# Reshaping a helical minibinder against a bacterial nucleotidyl transferase

An arginine in a loop marked the binding site, offering a charged tip, a long hydrocarbon stem and a backbone open to hydrogen bonding. It belonged to the target, a bacterial nucleotidyl transferase of the AbiEii/AbiGii toxin family. Nothing here was measured: every structure and every effect on binding was computed.

Target sequence: MLTAAAYDIHVEQLLEKMRRFHATLTAVGIPYRIIGGLAVFIHVFEKDPLRARLTNDVDAALDRSDLPRIKAAAEMAEFRFRHVAGIDMLVDKEKPQARSAVRLVFVNEKVRTEYLEPVPASEPVRTKEGILIAPVADLVRMKLTSFRLKDKVHIQDLDGVGLITPEIEKSLSEPLRQRLAEVRATE

Starting binder, 63 residues: MNDDEREVVDDGVDQLAFAVRRFRRDRGPGALEFFVDQVRHAAQLFEAARKSERRRLAREARQ

Here is the predicted structure of the unmutated complex.
């Protein structure tokens, strides 16, 4: 567990890493989208900054066909590609700690074989700063697919600011819609 | 606690530590409101883990 001082430095480094990742892929025209807890944070912050829950990780979804280009571009931008314990990631060359990595997943693939649905690839949302993030509907699908306790908390965060609309709910497969109902019932 | 519950608790502890450190350094306008909200976020994580553990242990006791 990090100390309070180490935690503060990590948050600043996390945001800098997100921006460097964005610049790296934009320079070579590779599409990406931020996913996971950071994407949830950004969407919730837009609605109500006081409800936005901080995160420790940068997660991104990309097309696997771009992976060779991503590896090459990352090397030029002070990242190093690593594959550790089944996880693809970009680490900082100078401080290659896995905890400070950008974790990669690939669109249209199941992260785990037992998962109900693959990683969705809907058109990303652009922040005012130009960062590309997964739309709420995709985040909901991914969280309901992995369905860990922390994923349920993220669903509650999105739902709590009105971001899980009836339209999004209708777009879910029946199994995922049942999981959404389960989360709502335990609020 | 199982692994899922432990992860959520660890996140809550990290968030609480951040909230305390930030509030000790920043007492400007809105600082108290932000601190209260951050403490509430951490408490929500702890409660989620506690509820999860209670439900799981109750289910196991019935088997």

The binder met the target with two helices. Its His41 and Leu45 lay against that arginine, the target's Arg53, while its Val8 and Ser52 touched the target's Leu149. Each round was compared with the baseline, the best design up to that point.

## Round 1: Phe18 and Asp37

With tryptophan in place of Phe18 and proline in place of Asp37, the binder was a stronger predicted hit than the starting design. On helix 1, Phe18 had rested on the target's Leu54; the broader tryptophan ring reached His10 as well. On helix 2, Pro37 lay against the target's Leu50 as aspartate had, but without putting a charge beside a nonpolar side chain. Either change could have helped, and both entered the baseline.

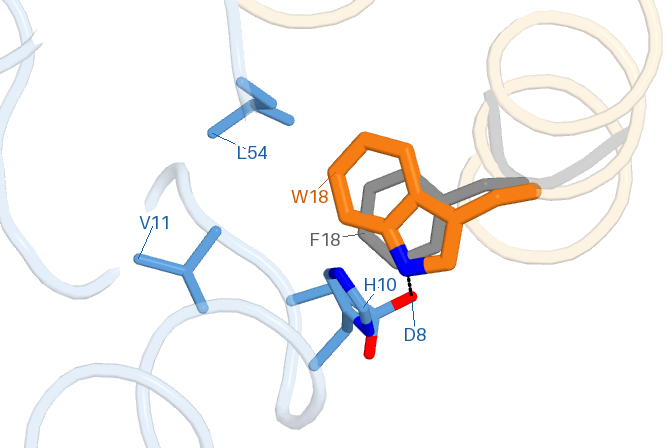
Tryptophan (orange) in place of Phe18 (gray, overlaid from the old binder), with the target's Asp8, His10, Val11 and Leu54 in blue. Each close-up shows one of several predicted models, with close polar atoms joined by dashes; only those that persist from model to model count as bonds in the text.

## Round 2: Asp4, Gln15 and Arg55

Tyrosine in place of Asp4, glutamate in place of Gln15 and valine in place of Arg55 were predicted to reduce affinity sharply. Tyr4 still touched the target's Arg148 but lost aspartate's packing and backbone hydrogen bond with Leu149. Val55 let go of the target's Thr186. A new salt bridge from Glu15 to the target's Arg53 apparently could not compensate, and the baseline stood.

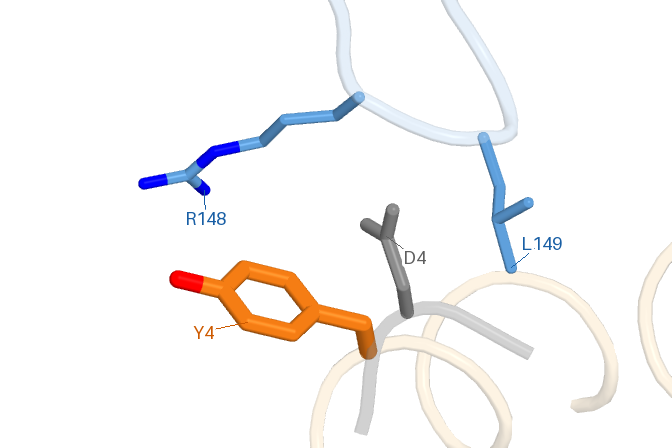
Tyrosine in place of Asp4, with the target's Arg148 and Leu149.

## Round 3: Glu33, Phe34 and Gln44

With valine in place of Glu33, tyrosine in place of Phe34 and phenylalanine in place of Gln44, modelled binding was reduced. Phe44 reached the target's Val153 and Gln156, but its nonpolar ring could not keep glutamine's hydrogen bond to Arg53. Tyr34 lost contact with the target's Ala6 and Tyr7, while position 33 still only grazed Leu50. No single cause was isolated, and all were dropped.

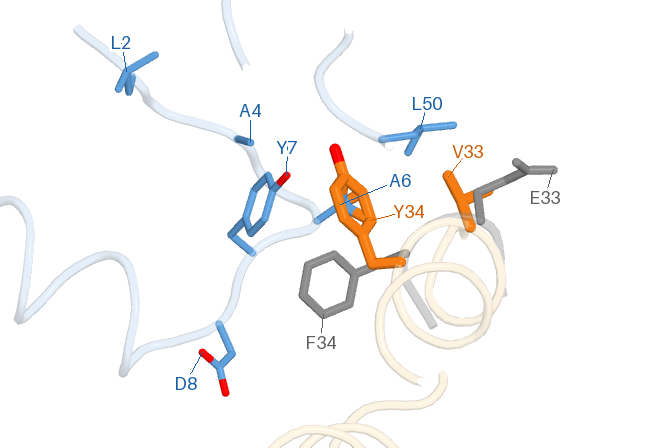
Tyrosine in place of Phe34 and valine in place of Glu33, near the target's Ala6, Tyr7 and Leu50.

## Round 4: Ala48

The variant with valine in place of Ala48 was predicted to bind about as strongly as the baseline. Alanine had hardly reached the target's Leu149 and Val153, whereas valine nestled against both. Elsewhere the binder gained polar contacts, but its Trp18 slipped off the target's His10. Filling the gap brought no clear net benefit, so alanine stayed.

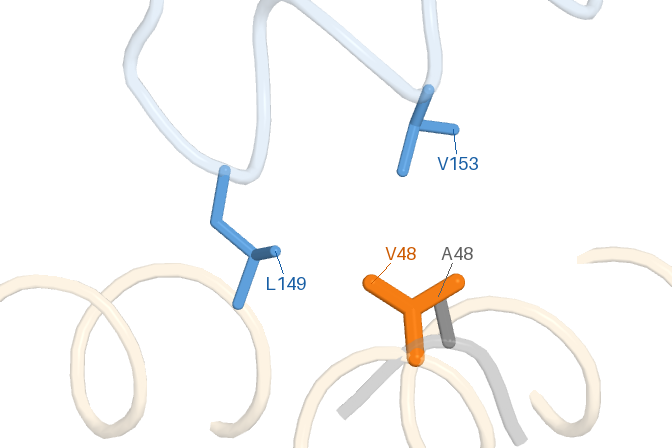
Valine in place of Ala48, with the target's Leu149 and Val153.

## Round 5: Trp18 and Ala49

With tyrosine in place of Trp18 and arginine in place of Ala49, the predicted grip was far looser. The variant had no reliable placement, so its contacts could not explain the loss. A smaller ring at 18, or a long, charged side chain near the target's Leu149, might have contributed. Neither was kept.

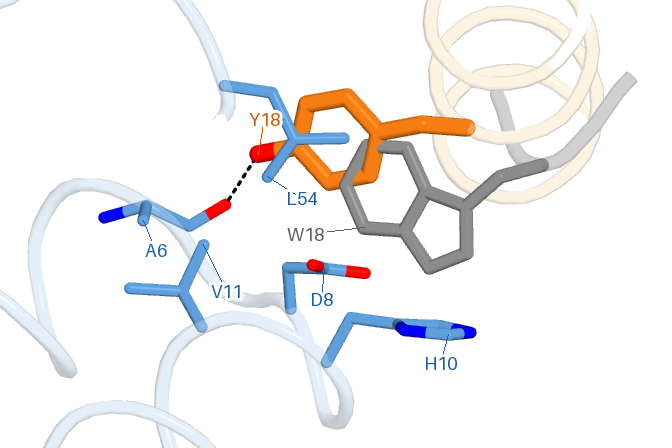
Tyrosine in place of Trp18, with the target's Asp8, His10 and Leu54.

## Round 6: Trp18 and Ser52

The binder with tyrosine in place of both Trp18 and Ser52 was a weaker predicted hit than the baseline. Tyr18 kept the target's His10 but lost Leu54, while Tyr52 touched Leu149 as serine had. Tryptophan's fused rings seemed better able to span the patch, although tyrosine at 18 was never tried alone. The baseline was retained.

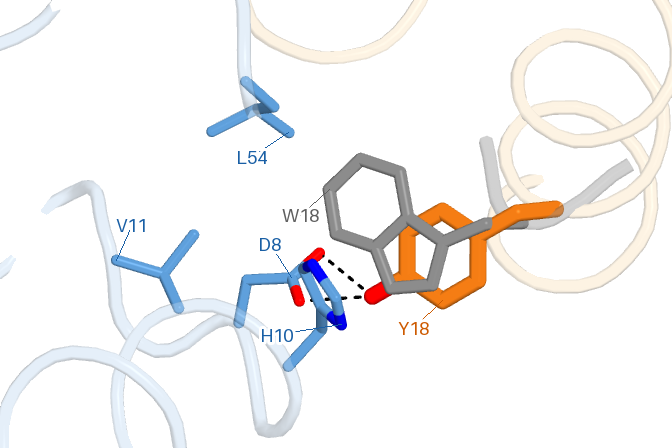
Tyrosine in place of Trp18, beside the target's His10, Val11 and Leu54.

## Round 7: Glu5 and Ala48

Threonine in place of Glu5 and methionine in place of Ala48 were predicted to roughly preserve affinity. The flexible methionine spread across the target's Leu149, Lys152 and Val153. However, the shorter Thr5 drew back from Leu149, and the binder's Leu45 left the target's Arg53. Gains and losses may have cancelled, and neither change was adopted.

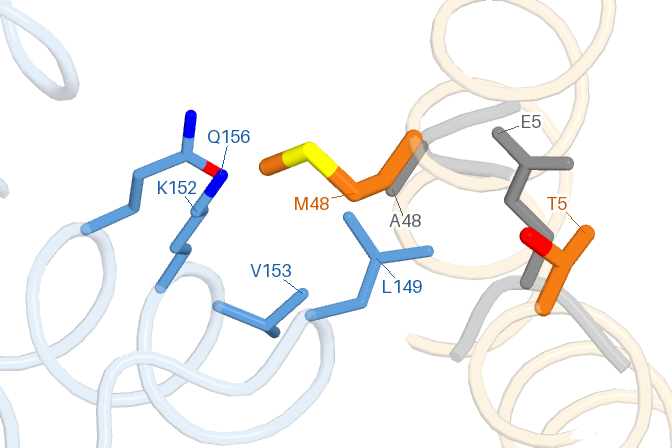
Methionine in place of Ala48 and threonine in place of Glu5, with the target's Leu149, Lys152 and Val153.

## Round 8: Leu45

With tyrosine in place of Leu45, computed binding was enhanced. Leucine, on helix 2, had packed against the target's Arg53 and Val153. Tyrosine kept both, added Lys150 and hydrogen-bonded to His154. An aromatic ring can lie along arginine and lysine stems while presenting a hydroxyl to a polar partner, which plausibly suited this mixed surface. This lone change earned the credit and joined the baseline.

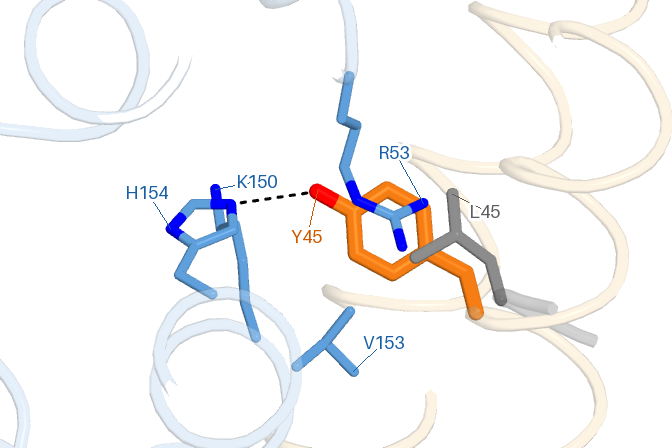
Tyrosine in place of Leu45, among the target's Arg53, Lys150, Val153 and His154.

## Round 9: Pro37

The variant with glycine in place of Pro37 was expected to bind about as strongly as the baseline. Proline now only brushed the target's Leu50, and glycine did likewise. Proline's ring therefore seemed to contribute little here, though it remained in the design.

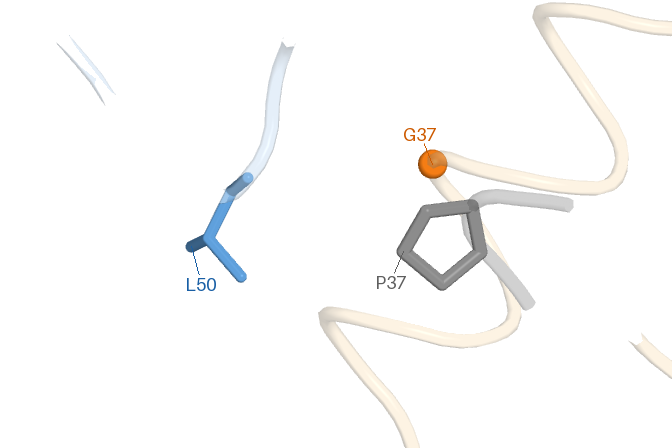
Glycine in place of Pro37, beside the target's Leu50.

## Round 10: Ser52

With alanine in place of Ser52, the modelled grip was neither clearly tighter nor looser. Both small side chains rested on the target's Leu149, suggesting that serine's hydroxyl was dispensable. The baseline kept serine.

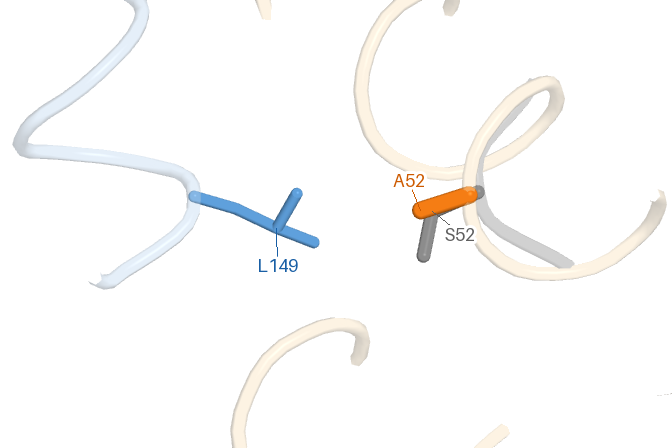
Alanine in place of Ser52, beside the target's Leu149.

## Round 11: Glu5 and Val8

With glutamine in place of Glu5 and phenylalanine in place of Val8, the binder was a far weaker predicted hit. Both original residues had touched the target's Leu149, and valine had also met Lys150. No dependable pose emerged, so crowding by the large ring was only a possible explanation. Both changes were discarded.

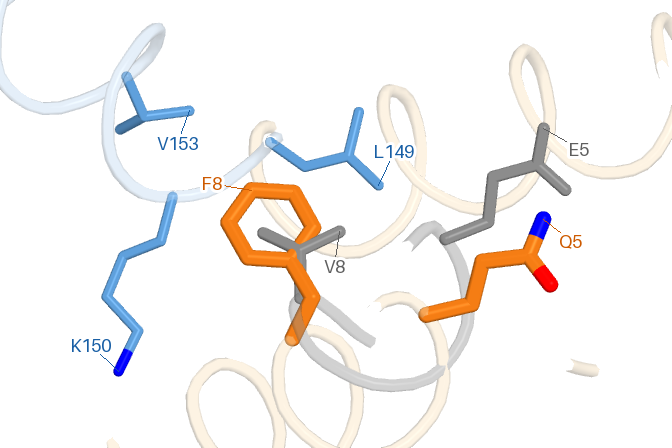
Phenylalanine in place of Val8 and glutamine in place of Glu5, with the target's Leu149, Lys150 and Val153.

## Round 12: Asp4, Asp11 and Glu33

Alanine in place of Asp4, tyrosine in place of Asp11 and histidine in place of Glu33 were predicted to reduce affinity greatly. Ala4 lost the target's Arg148 and the hydrogen bond to Leu149's backbone. Tyr11 traded a salt bridge with the target's Lys150 for packing and a hydrogen bond, and the binder's Glu7 lost its salt bridges too. His33 gained contact with the target's Leu50, but stripping acids from beside a basic patch probably cost more. The baseline stood.

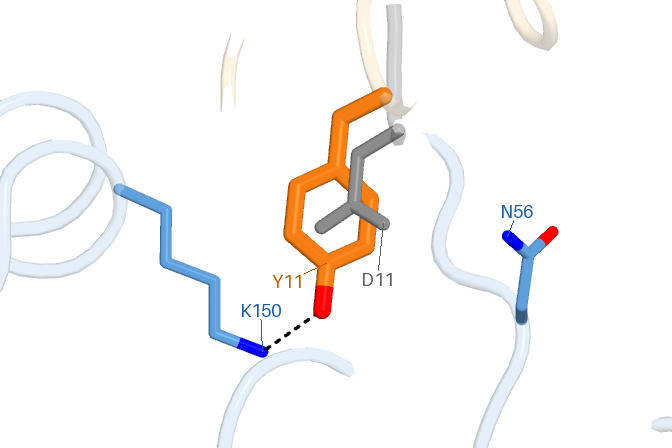
Tyrosine in place of Asp11, with the target's Asn56 and Lys150.

## Round 13: Glu7, Asp11 and Pro29

With glutamine in place of Glu7, proline in place of Asp11 and lysine in place of Pro29, predicted binding fell steeply. Glu7 had paired with the target's Arg148 and Lys150, and Asp11 with Lys150; Pro29 sat in a binder loop without lasting target contact. The variant could not be placed with confidence and was dropped. Lost charges, or a proline disrupting helix 1, were plausible causes.

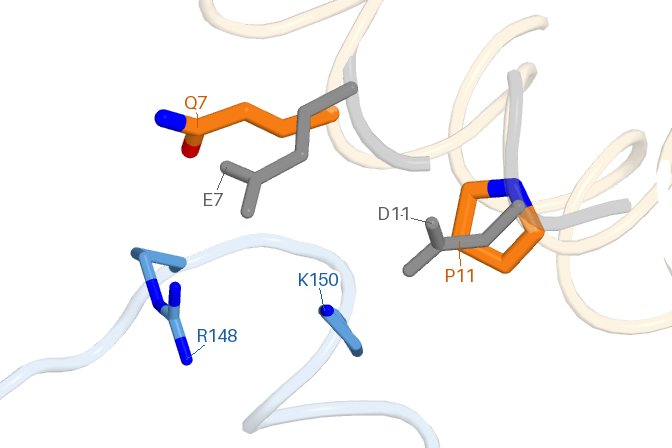
Glutamine in place of Glu7 and proline in place of Asp11, overlaid on the earlier pose beside the target's Arg148 and Lys150.

## Round 14: Pro29 and Ala48

The variant with arginine in place of Pro29 and glutamine in place of Ala48 was predicted to bind about as well as the baseline. Position 29 stayed clear of the target, and Gln48 leaned on the target's Val153. The binder's Tyr45 lost its contacts with the target's Lys150 and His154 at no evident net cost. Neither change was carried forward.

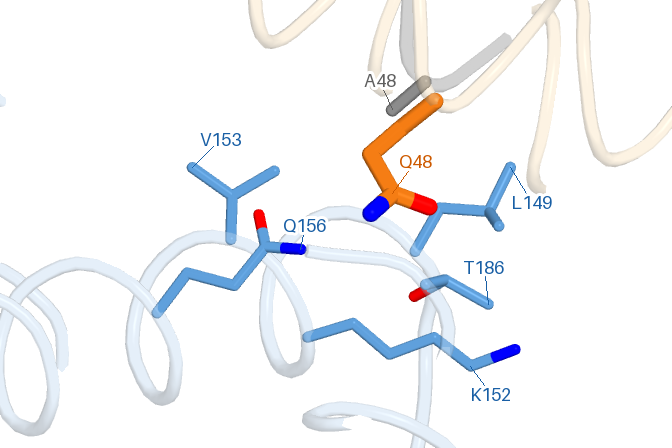
Glutamine in place of Ala48, near the target's Leu149, Lys152 and Val153.

## Round 15: Asp11 and Phe34

With serine in place of Asp11 and tyrosine in place of Phe34, the computed grip was essentially unchanged. Serine swapped the salt bridge with the target's Lys150 for a hydrogen bond, so a charge at 11 appeared optional. Phe34 had packed against the target's Tyr7 and Leu54, whereas tyrosine only skimmed Ala6 and Leu54. The binder's Trp18 gained the target's Thr55 and Asn56, perhaps compensating. The baseline stayed.

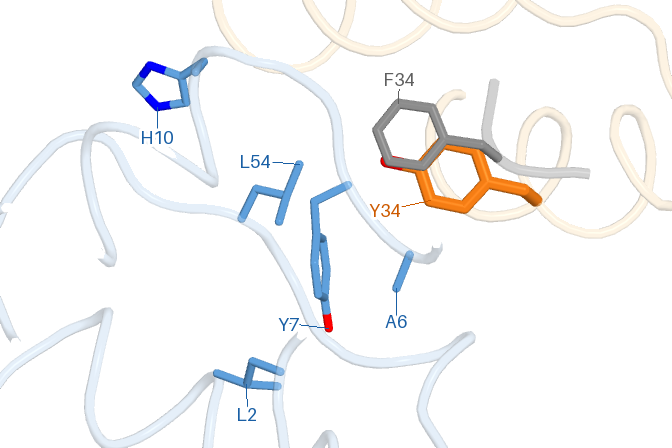
Tyrosine in place of Phe34, near the target's Ala6, Tyr7 and Leu54.

## Round 16: Glu7 and His41

The binder with arginine in place of Glu7 and glycine in place of His41 was a much weaker predicted hit. Arg7 put a positive charge beside the target's Arg148, where a salt bridge had been. Gly41 kept the backbone hydrogen bond to the target's Arg53 but lost histidine's packing along Arg51, Ala52 and Arg53. The binder shifted, probably through repulsion, lost packing or both, and the changes were dropped.

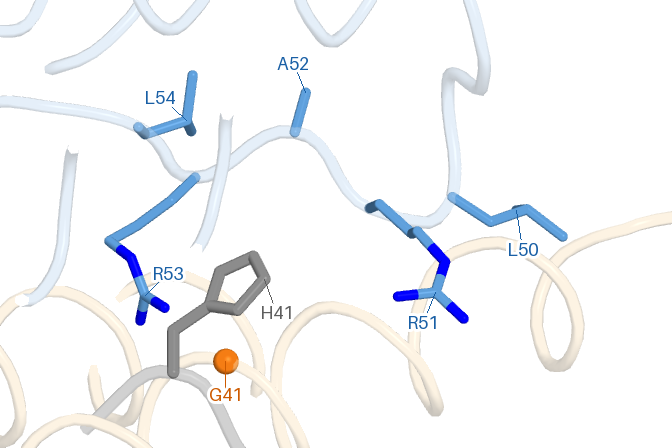
Glycine in place of His41, beside the target's Arg51, Ala52 and Arg53.

## Round 17: Val8, Phe34 and Ala48

Threonine in place of Val8, tyrosine in place of Phe34 and valine in place of Ala48 were predicted to enhance affinity. Threonine, similar to valine in shape, kept the target's Leu149 and Lys150. Tyr34 moved from the target's Tyr7 and Leu54 to Leu2, Ala6 and Leu50, and Val48 settled on Val153. The binder's Asp14 and Gln15 also gained hydrogen bonds to the target's Asn56. Neither Tyr34 nor Val48 had been part of a gain before, so the credit went to the combination, which became the baseline.

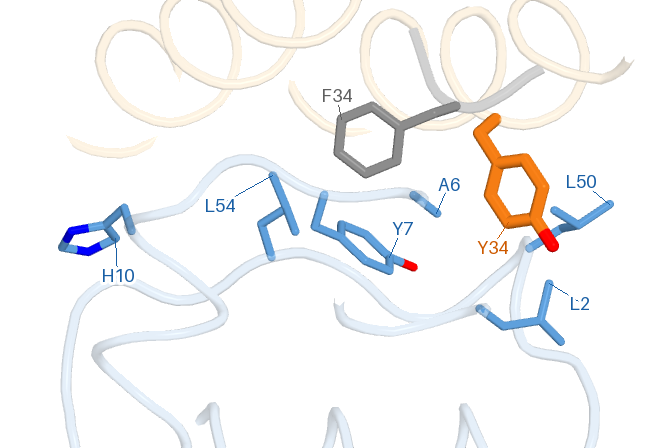
Tyrosine in place of Phe34, with the target's Leu2, Ala6, Tyr7, Leu50 and Leu54.

## Round 18: Glu5, Thr8 and His41

With tryptophan in place of each of Glu5, Thr8 and His41, modelled binding was severely reduced. Glu5 and Thr8 had rested on the target's Leu149, and His41 had fitted along the target's Arg51 to Arg53. No trustworthy pose remained to show the cause, though such large rings may have overfilled close contacts. None was kept.

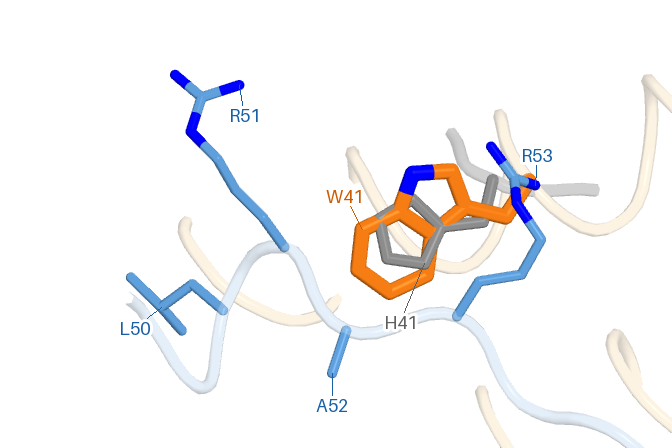
Tryptophan in place of His41, with the target's Leu50, Arg51, Ala52 and Arg53.

## What the predictions favored

The best design came from round 17 and carried Thr8, Trp18, Tyr34, Pro37, Tyr45 and Val48. It was predicted to bind far better than the starting binder, through a confidently modelled interface.

Final binder: MNDDERETVDDGVDQLAWAVRRFRRDRGPGALEYFVPQVRHAAQYFEVARKSERRRLAREARQ

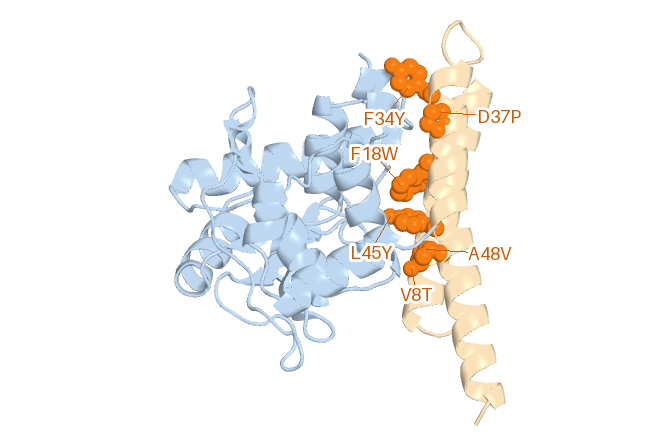
The final complex, with the target in pale blue, the binder in pale orange and side chains that differ from the start as orange spheres.

The predictions favored well-placed aromatic residues. The clearest case was the binder's Tyr45, among the target's Arg53, Lys150, Val153 and His154. Trp18 covered the target's Asp8, His10 and Leu54 to Asn56, while Tyr34 seemed to depend on accompanying changes. Along the target's Arg53 loop, the favored designs kept His41 for packing and Gln44 for hydrogen bonding.

Facing the target's basic Arg148 and Lys150, they kept acids at binder positions 4 and 7, a hydrogen-bonding aspartate or serine at 11, and a compact valine or threonine at 8. The binder's Asp14 paired with the target's Arg99, and its Arg21 and Arg25 with the target's Asp8. Binder position 48 accepted varied side chains, and 37 and 52 tolerated small ones.

The changes to avoid were inferred from combinations only: bulky rings at binder position 8, tyrosine at 18, glycine or tryptophan at 41, proline within helix 1, and the loss or reversal of the negative charges facing the target's Arg148.